Scientist: The target is an SRPBCC family protein: MEWTGQRYADLPSVAVETYIDAPVDRVWALVSDIRLMAELSAELVAVEWLDGATGPAVGNRFAGHSKHAALGDWQTTSYVVECEPERRFAWAVQDRDNPTATWRFSLRSEGAGTVLEQWVRMGPGRSGLSIAIEQMPEKEQKIVFVRLREFETGMTGNLAAIKARAESRADTVAQSAAEPRNARDLDPTDPAGDH

The starting design is an 81-residue minibinder: MNKLDKLFIEGLKEYYEDLGENLSEEELIEKYEDLKKEYRENGKLPPSSLQRKVVAKMKKEFGLDDSAFNFPTFVNFLFTD

Predicted starting complex, target first:
Amino acid sequence: MEWTGQRYADLPSVAVETYIDAPVDRVWALVSDIRLMAELSAELVAVEWLDGATGPAVGNRFAGHSKHAALGDWQTTSYVVECEPERRFAWAVQDRDNPTATWRFSLRSEGAGTVLEQWVRMGPGRSGLSIAIEQMPEKEQKIVFVRLREFETGMTGNLAAIKARAESRADTVAQSAAEPRNARDLDPTDPAGDH
Amino acid sequence: MNKLDKLFIEGLKEYYEDLGENLSEEELIEKYEDLKKEYRENGKLPPSSLQRKVVAKMKKEFGLDDSAFNFPTFVNFLFTD
């Protein structure tokens, strides 16, 4: 990723895409299932729909429950803001109207396969990141750049894992029976690890 | 010294008090600089009990919700140039 000098107020974003040799409905079934987030994350121990919701729909929300021996327990809340079957699934973190981040999967058919994109935008809501910027304004452009690079790395890993699973012939039965574990990288409140 | 540095040092004071040590402000600043150095050179995060104290102080001071505070990401920005 090249240095662009972006600031938090620029609502900086980054996207990664990959080609998956699987039909779009199979890829959709994976990325729209919030339990996948738990399977991809080391720290996320449970993901659940809230308020009686049973699946993705605009206005539904879900919680991620994380546990770490050193960091303790924590919860994140996310709000579905886009849900177009086989096209888009997006959510806003912590606050629907003023999120700390917004995440989106976008899908399109290409031949017999699927092009899958994951995209994230920082802010504009107040978070530990924006507080760091407020307290260290001389570091703002570096903070934004480093965070975007972390997002890019995490999303690259997410797409590789989704691709491997979507292209697996045995995985269809396992997906319907498996309980989600560790999908932190798909949870917009868990940034990619630091280098 | 910014507010984040001050809150971190307050957390350090409590951390060492729990260990039975009452360090001076100068000693606490030295410990804080040592933590930064260990992170910069070795990627070593502060002890988990210190992390919990600092996160609690940050959440209270800045009015953050009960959601998780991502300490490793926060430390990266605070401790690196």

Where do they meet?

Colleague: Binder helix 4 lies against target G128, L129, A132, M136, I143 and V146. Helix 3 reaches the target loops around A70 and R126, helix 1 touches target Q135, and the tail meets target K139 and K142. Every structure and outcome here is computed, with no measured affinity behind it.

Scientist: Is the K3R+F62M+F77T mutant worse at binding than its parent, the starting design?

Colleague: Yes, it is predicted to be far worse. In the parent, K3's backbone hydrogen-bonds to target Q135, F62 rests on target R126, I131 and Q135, and F77 covers target L129, I143 and V146. The mutant cannot be placed reliably. Losing two aromatic rings may matter, but no single mutation can be blamed.

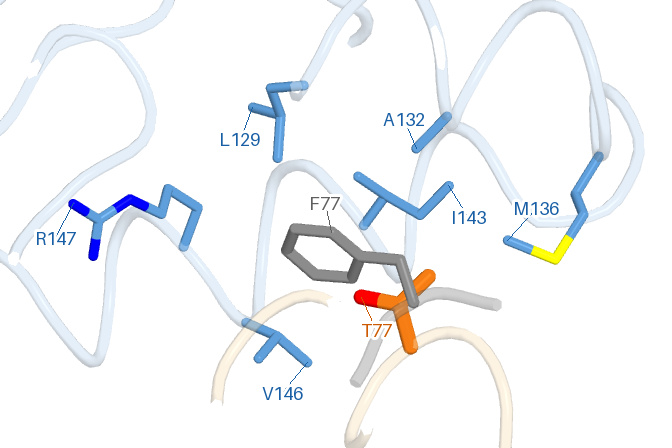
F77T near target L129, I143 and V146, with the old side chain gray, the new one orange and target residues blue. Throughout, dashed lines are the polar contacts of just the one model drawn; the text goes by what most predictions agree on, which may be fewer bonds.

Scientist: How does F77V alone affect the favourability of binding?

Colleague: It is about unchanged in the prediction, so the parent stays. This helix 4 valine keeps target I143 and adds a backbone hydrogen bond to target K139, while binder T73 gains one to target E150. The large ring seems dispensable.

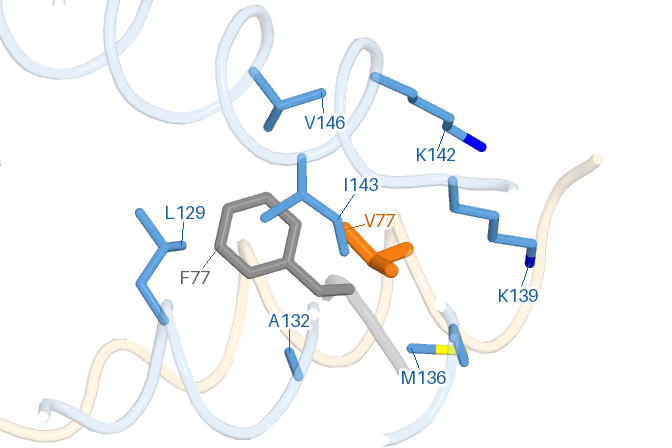
F77V near target K139, I143 and V146.

Scientist: True or false: F62R costs some binding.

Colleague: True, the predicted loss is large, and no dependable pose emerges. F62, in helix 3, sits against target I131 and R126, so arginine probably puts a positive charge beside both a nonpolar side chain and another positive charge.

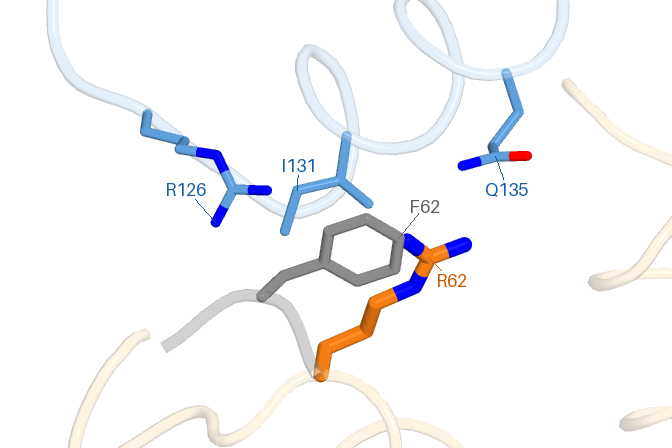
F62R beside target R126, I131 and Q135.

Scientist: Is it a worse binder after D65G+F77E+L78Q?

Colleague: Yes, far worse by prediction, with its placement uncertain. The parent's loop residue D65 only grazes target Q94, but F77 and L78 cover nonpolar target residues including I143 and M136. Polar replacements plausibly suit that patch poorly, though the glycine could contribute too.

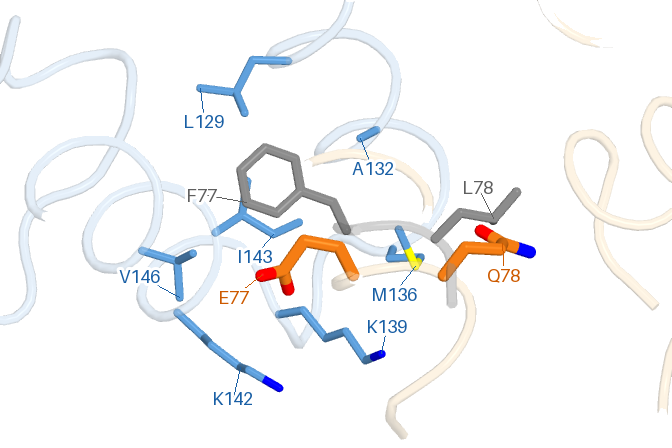
F77E+L78Q near target L129, M136, I143 and V146.

Scientist: Does the F69A mutant bind worse than the parent?

Colleague: No, it is predicted to bind better, and becomes the parent. F69, in helix 4, lies on target G128. With alanine the binder shifts: the new residue meets target W74 and D194 and forms a backbone hydrogen bond with target H195, while binder F74 takes over the contact with target G128. Removing bulk may let the helix settle better.

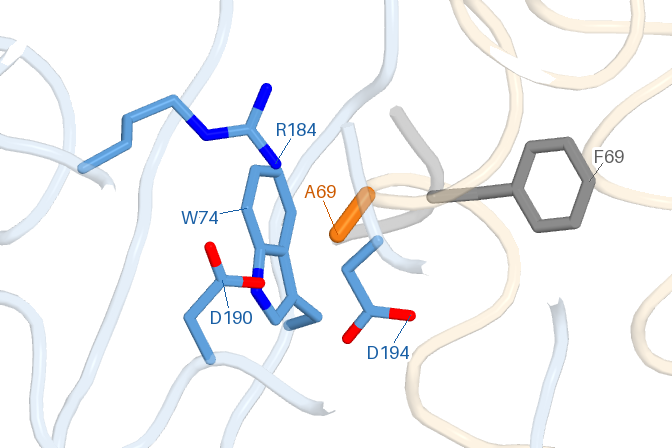
F69A near target W74 and D194, with the old binder laid onto the new pose.

Scientist: What does F74I do to the favourability of binding?

Colleague: It rises greatly in the prediction, and I74 is carried forward. Both side chains contact target G128 and A132, so local contacts don't explain the gain. Elsewhere, binder R52 gains target L71 and G72, and binder T73 hydrogen-bonds to target E150. Perhaps the smaller isoleucine seats helix 4 more comfortably.

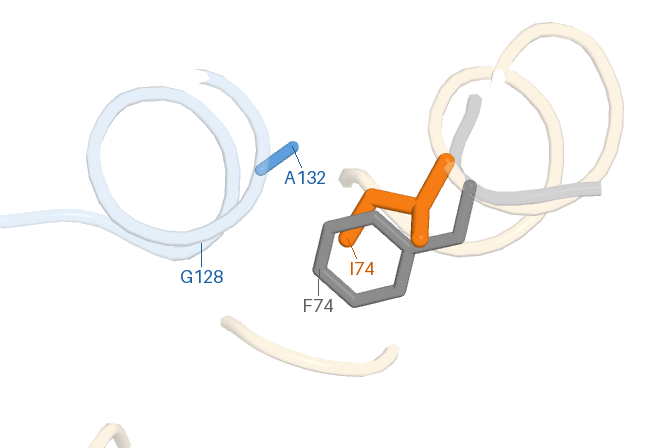
F74I against target G128 and A132.

Scientist: True or false: R52K+L64K+I74V gives up some binding.

Colleague: True, predicted binding drops. K52 keeps arginine's hydrogen bond to the backbone of target A69 but loses target G72. In the binder loop, K64 trades leucine's contacts with target S127 and I131 for target R126. V74 scarcely reaches target G128 and A132. Thinner packing may be responsible, but the three effects are entangled.

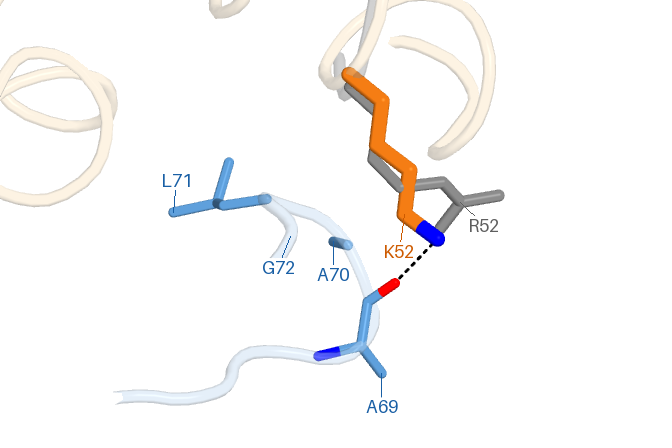
R52K beside target A69, A70, L71 and G72.

Scientist: Is the binder worse after R52D?

Colleague: Yes, it is expected to bind far worse. From helix 3, arginine donates a hydrogen bond to the backbone of target A69 and lies along target L71 and G72. Aspartate only brushes that stretch. It is short and cannot donate that bond, which likely explains the loss.

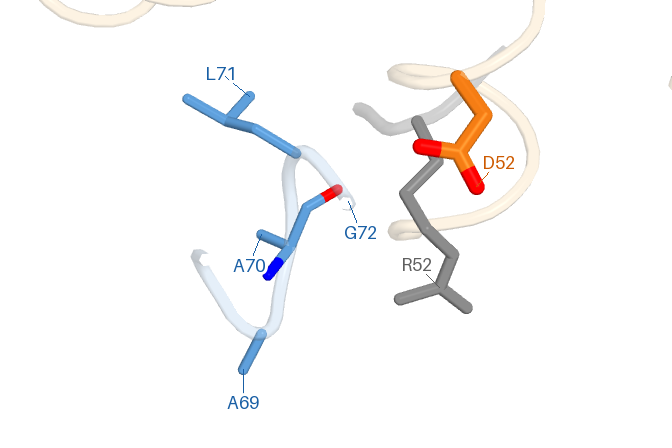
R52D beside target A69, A70, L71 and G72.

Scientist: Is the K3R+D66G+F77A mutant worse than the parent?

Colleague: No, its computed binding is better, and all three mutations carry forward. R3 keeps the backbone bond to target Q135. G66 gives up aspartate's contacts with target S127 and G128. A77 retains target M136, I143 and the bond to K139, shedding target K142 and V146. Binder S67 also gains a hydrogen bond to target W74. No one mutation can take the credit.

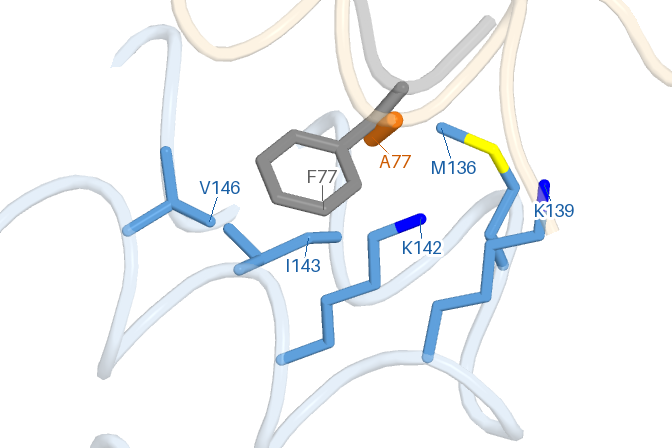
F77A near target M136, K139 and I143.

Scientist: How does the favourability of binding respond to S67F?

Colleague: It is predicted to stay about level, so the parent keeps serine. This helix 4 position swaps contacts with target W74 and D194 for packing against target G128 and I131. The new nonpolar contact may just offset the lost hydrogen bond.

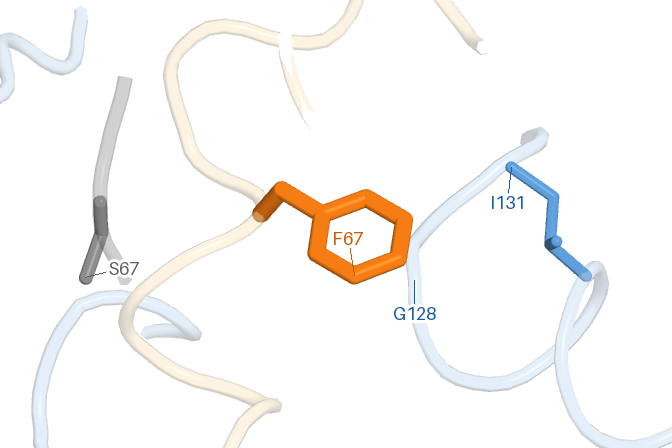
S67F near target G128 and I131, with the old binder laid onto the new pose.

Scientist: True or false: A69W+N70M+I74R weakens binding.

Colleague: True, and severely, in the prediction. The parent's A69 hardly touches the target, N70 hydrogen-bonds to target R147 and D194, and I74 sits on target G128 and A132. The mutant shifts, and none of the new residues holds a stable contact. Added bulk, lost hydrogen bonds and a charge facing nonpolar surface could each displace helix 4.

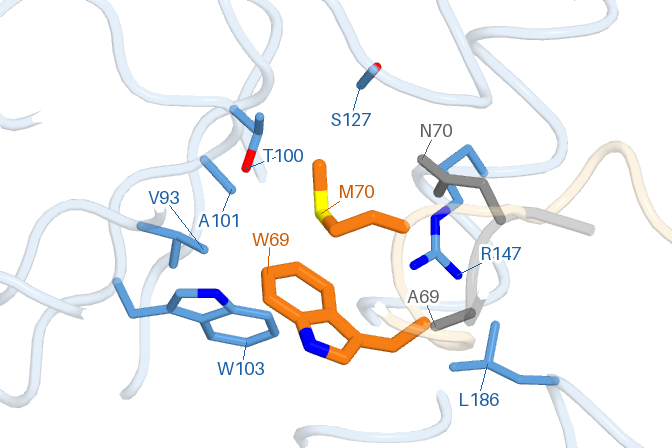
A69W+N70M with target T100, W103, S127 and R147.

Scientist: Is it a poorer binder after R52Y+G66S+L78Y?

Colleague: Yes, predicted binding is far worse, with no trustworthy pose to inspect. In the parent, R52 holds target A69 through G72, G66 makes little contact, and L78 rests on target M136. Tyrosine may lack arginine's reach or crowd leucine's spot, but the cause is unresolved.

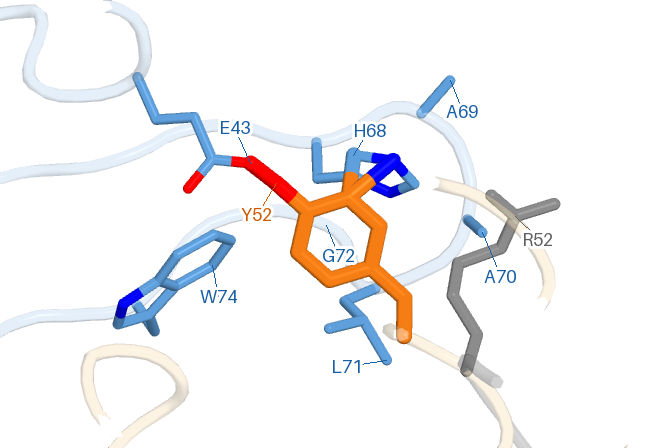
R52Y near target A69, A70, L71 and G72.

Scientist: Is the R3K mutant worse at binding?

Colleague: No, it is predicted to be about equivalent, and R3 stays. Lysine adds some packing against target Q135, but the hydrogen bond from this helix 1 position uses the binder's backbone, presumably why either residue serves.

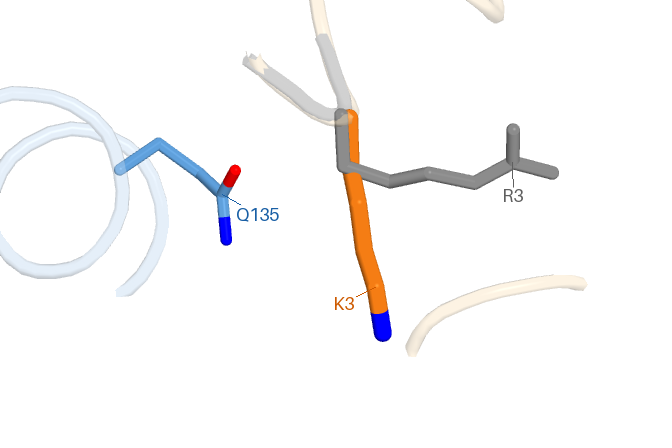
R3K beside target Q135.

Scientist: How is the favourability of binding affected by D81V?

Colleague: It falls steeply in the prediction. This terminal residue keeps its backbone bond to target K142, so its direct contact doesn't explain the drop. Valine does remove a negative charge near target K139 and K142, which may weaken attraction. Farther away, binder S67 loses target W74, and binder N70 loses target L129.

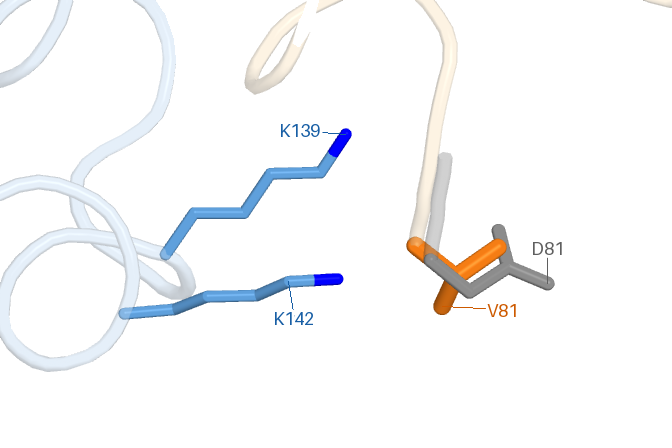
D81V near target K139 and K142.

Scientist: True or false: T73W sacrifices some binding.

Colleague: True, a great deal of predicted binding is lost. In helix 4, threonine nestles against target L129, V146 and R147 and hydrogen-bonds to target E150. Tryptophan still touches the last three but loses that bond, and binder N70 loses its bond to target R147. The spot appears to suit a small polar residue.

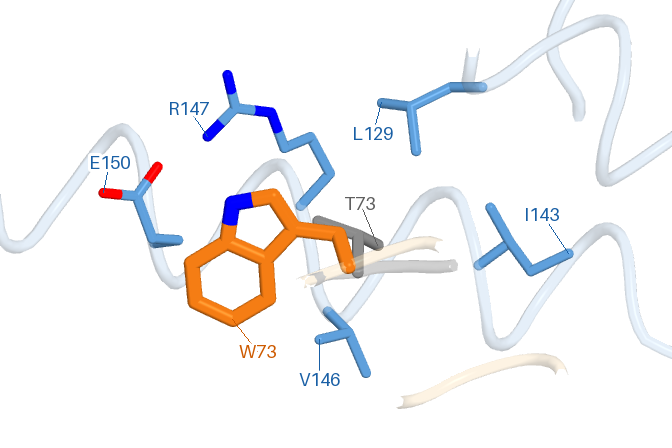
T73W among target L129, V146, R147 and E150.

Scientist: Is the binder worse after G66D+S67F?

Colleague: No, it is modelled as binding better, and becomes the parent. Where glycine makes little contact, D66 meets target S127 and hydrogen-bonds to the backbone of target G128. Binder position 67 again leaves target W74 for G128 and I131. Since S67F alone is neutral, aspartate seems to supply the gain, at least alongside phenylalanine.

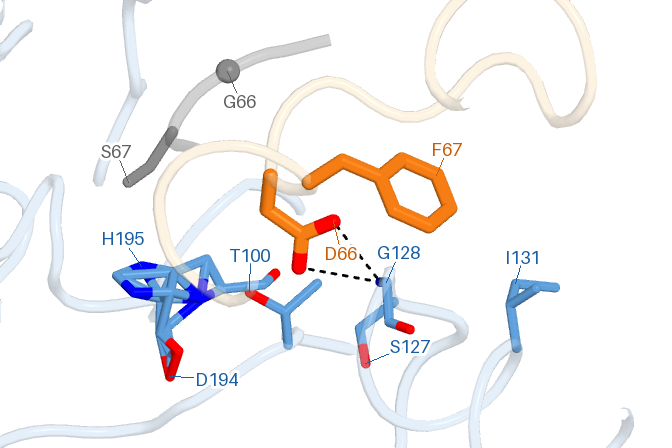
G66D+S67F near target S127, G128 and I131, with the old binder laid onto the new pose.

Scientist: Does the L4Q+F67V mutant bind worse than that parent?

Colleague: Yes, far worse by prediction. In helix 1, Q4 keeps target Q135 but loses leucine's contact with target A132. V67 loses target I131 and only skims target G128. Binder R52 also slips off target L71 and G72. Both mutations remove nonpolar contact, so either could be responsible.

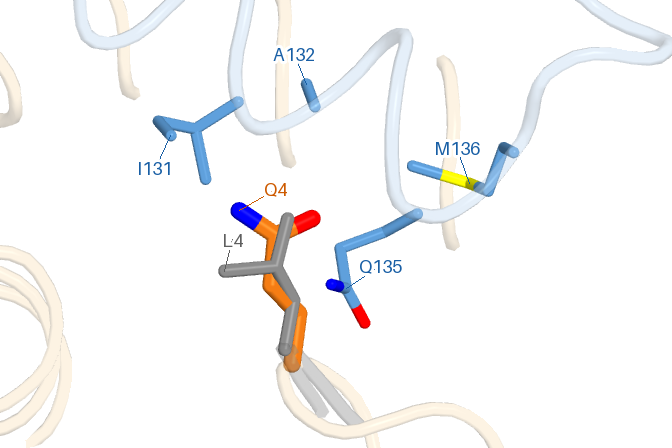
L4Q near target A132 and Q135.

Scientist: What happens to the favourability of binding with P72W?

Colleague: The prediction hardly moves, and proline stays. This helix 4 position exchanges target R184 for target H68, L71 and H195, while binder Q51 loses target L71. Those changes may simply cancel.

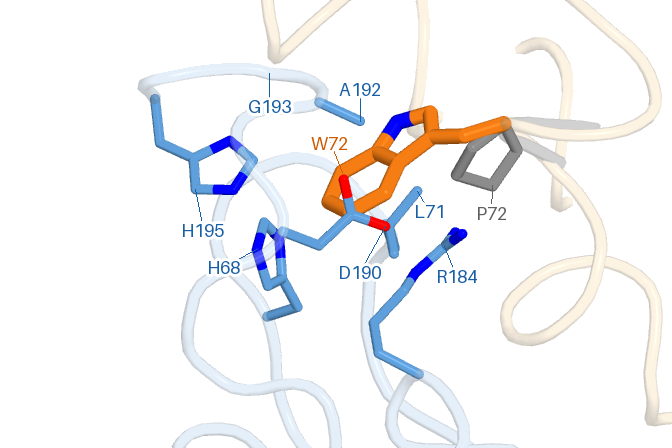
P72W near target H68, L71, R184 and H195.

Scientist: Which design comes out best overall?

Colleague: The one carrying K3R+S67F+F69A+F74I+F77A, with its original D66 restored. It is predicted to bind far better than the start, through a confidently modelled interface: MNRLDKLFIEGLKEYYEDLGENLSEEELIEKYEDLKKEYRENGKLPPSSLQRKVVAKMKKEFGLDDFAANFPTIVNALFTD

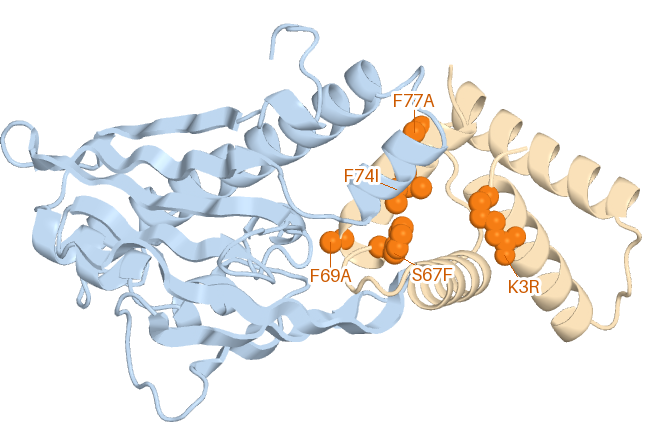
The whole final complex, target pale blue and binder pale orange, with side chains that differ from the start as orange spheres.

Scientist: So what does this target want from a binder?

Colleague: The predictions favor nonpolar side chains of fitting size along target G128 to M136: phenylalanine at binder position 62 and isoleucine at 74. Binder L4, L64, F67 and L78 also line that surface, though their support comes from combined mutations. Larger is not always better, since alanine beats phenylalanine at binder position 69, and 77 tolerates small nonpolar residues.

Around that patch, they favor binder R52 reaching the backbone of target A69, D66 reaching that of target G128, and T73 bonding to target E150. They also favor an acidic binder residue 81 near the target's lysines, and possibly binder N70 against target R147. Binder positions 3 and 72 look more forgiving. The changes to avoid in the binder are a positive charge at 62, a short acid at 52, a bulky ring at 73, a nonpolar residue at 81 and, less certainly, polar residues at 77 and 78.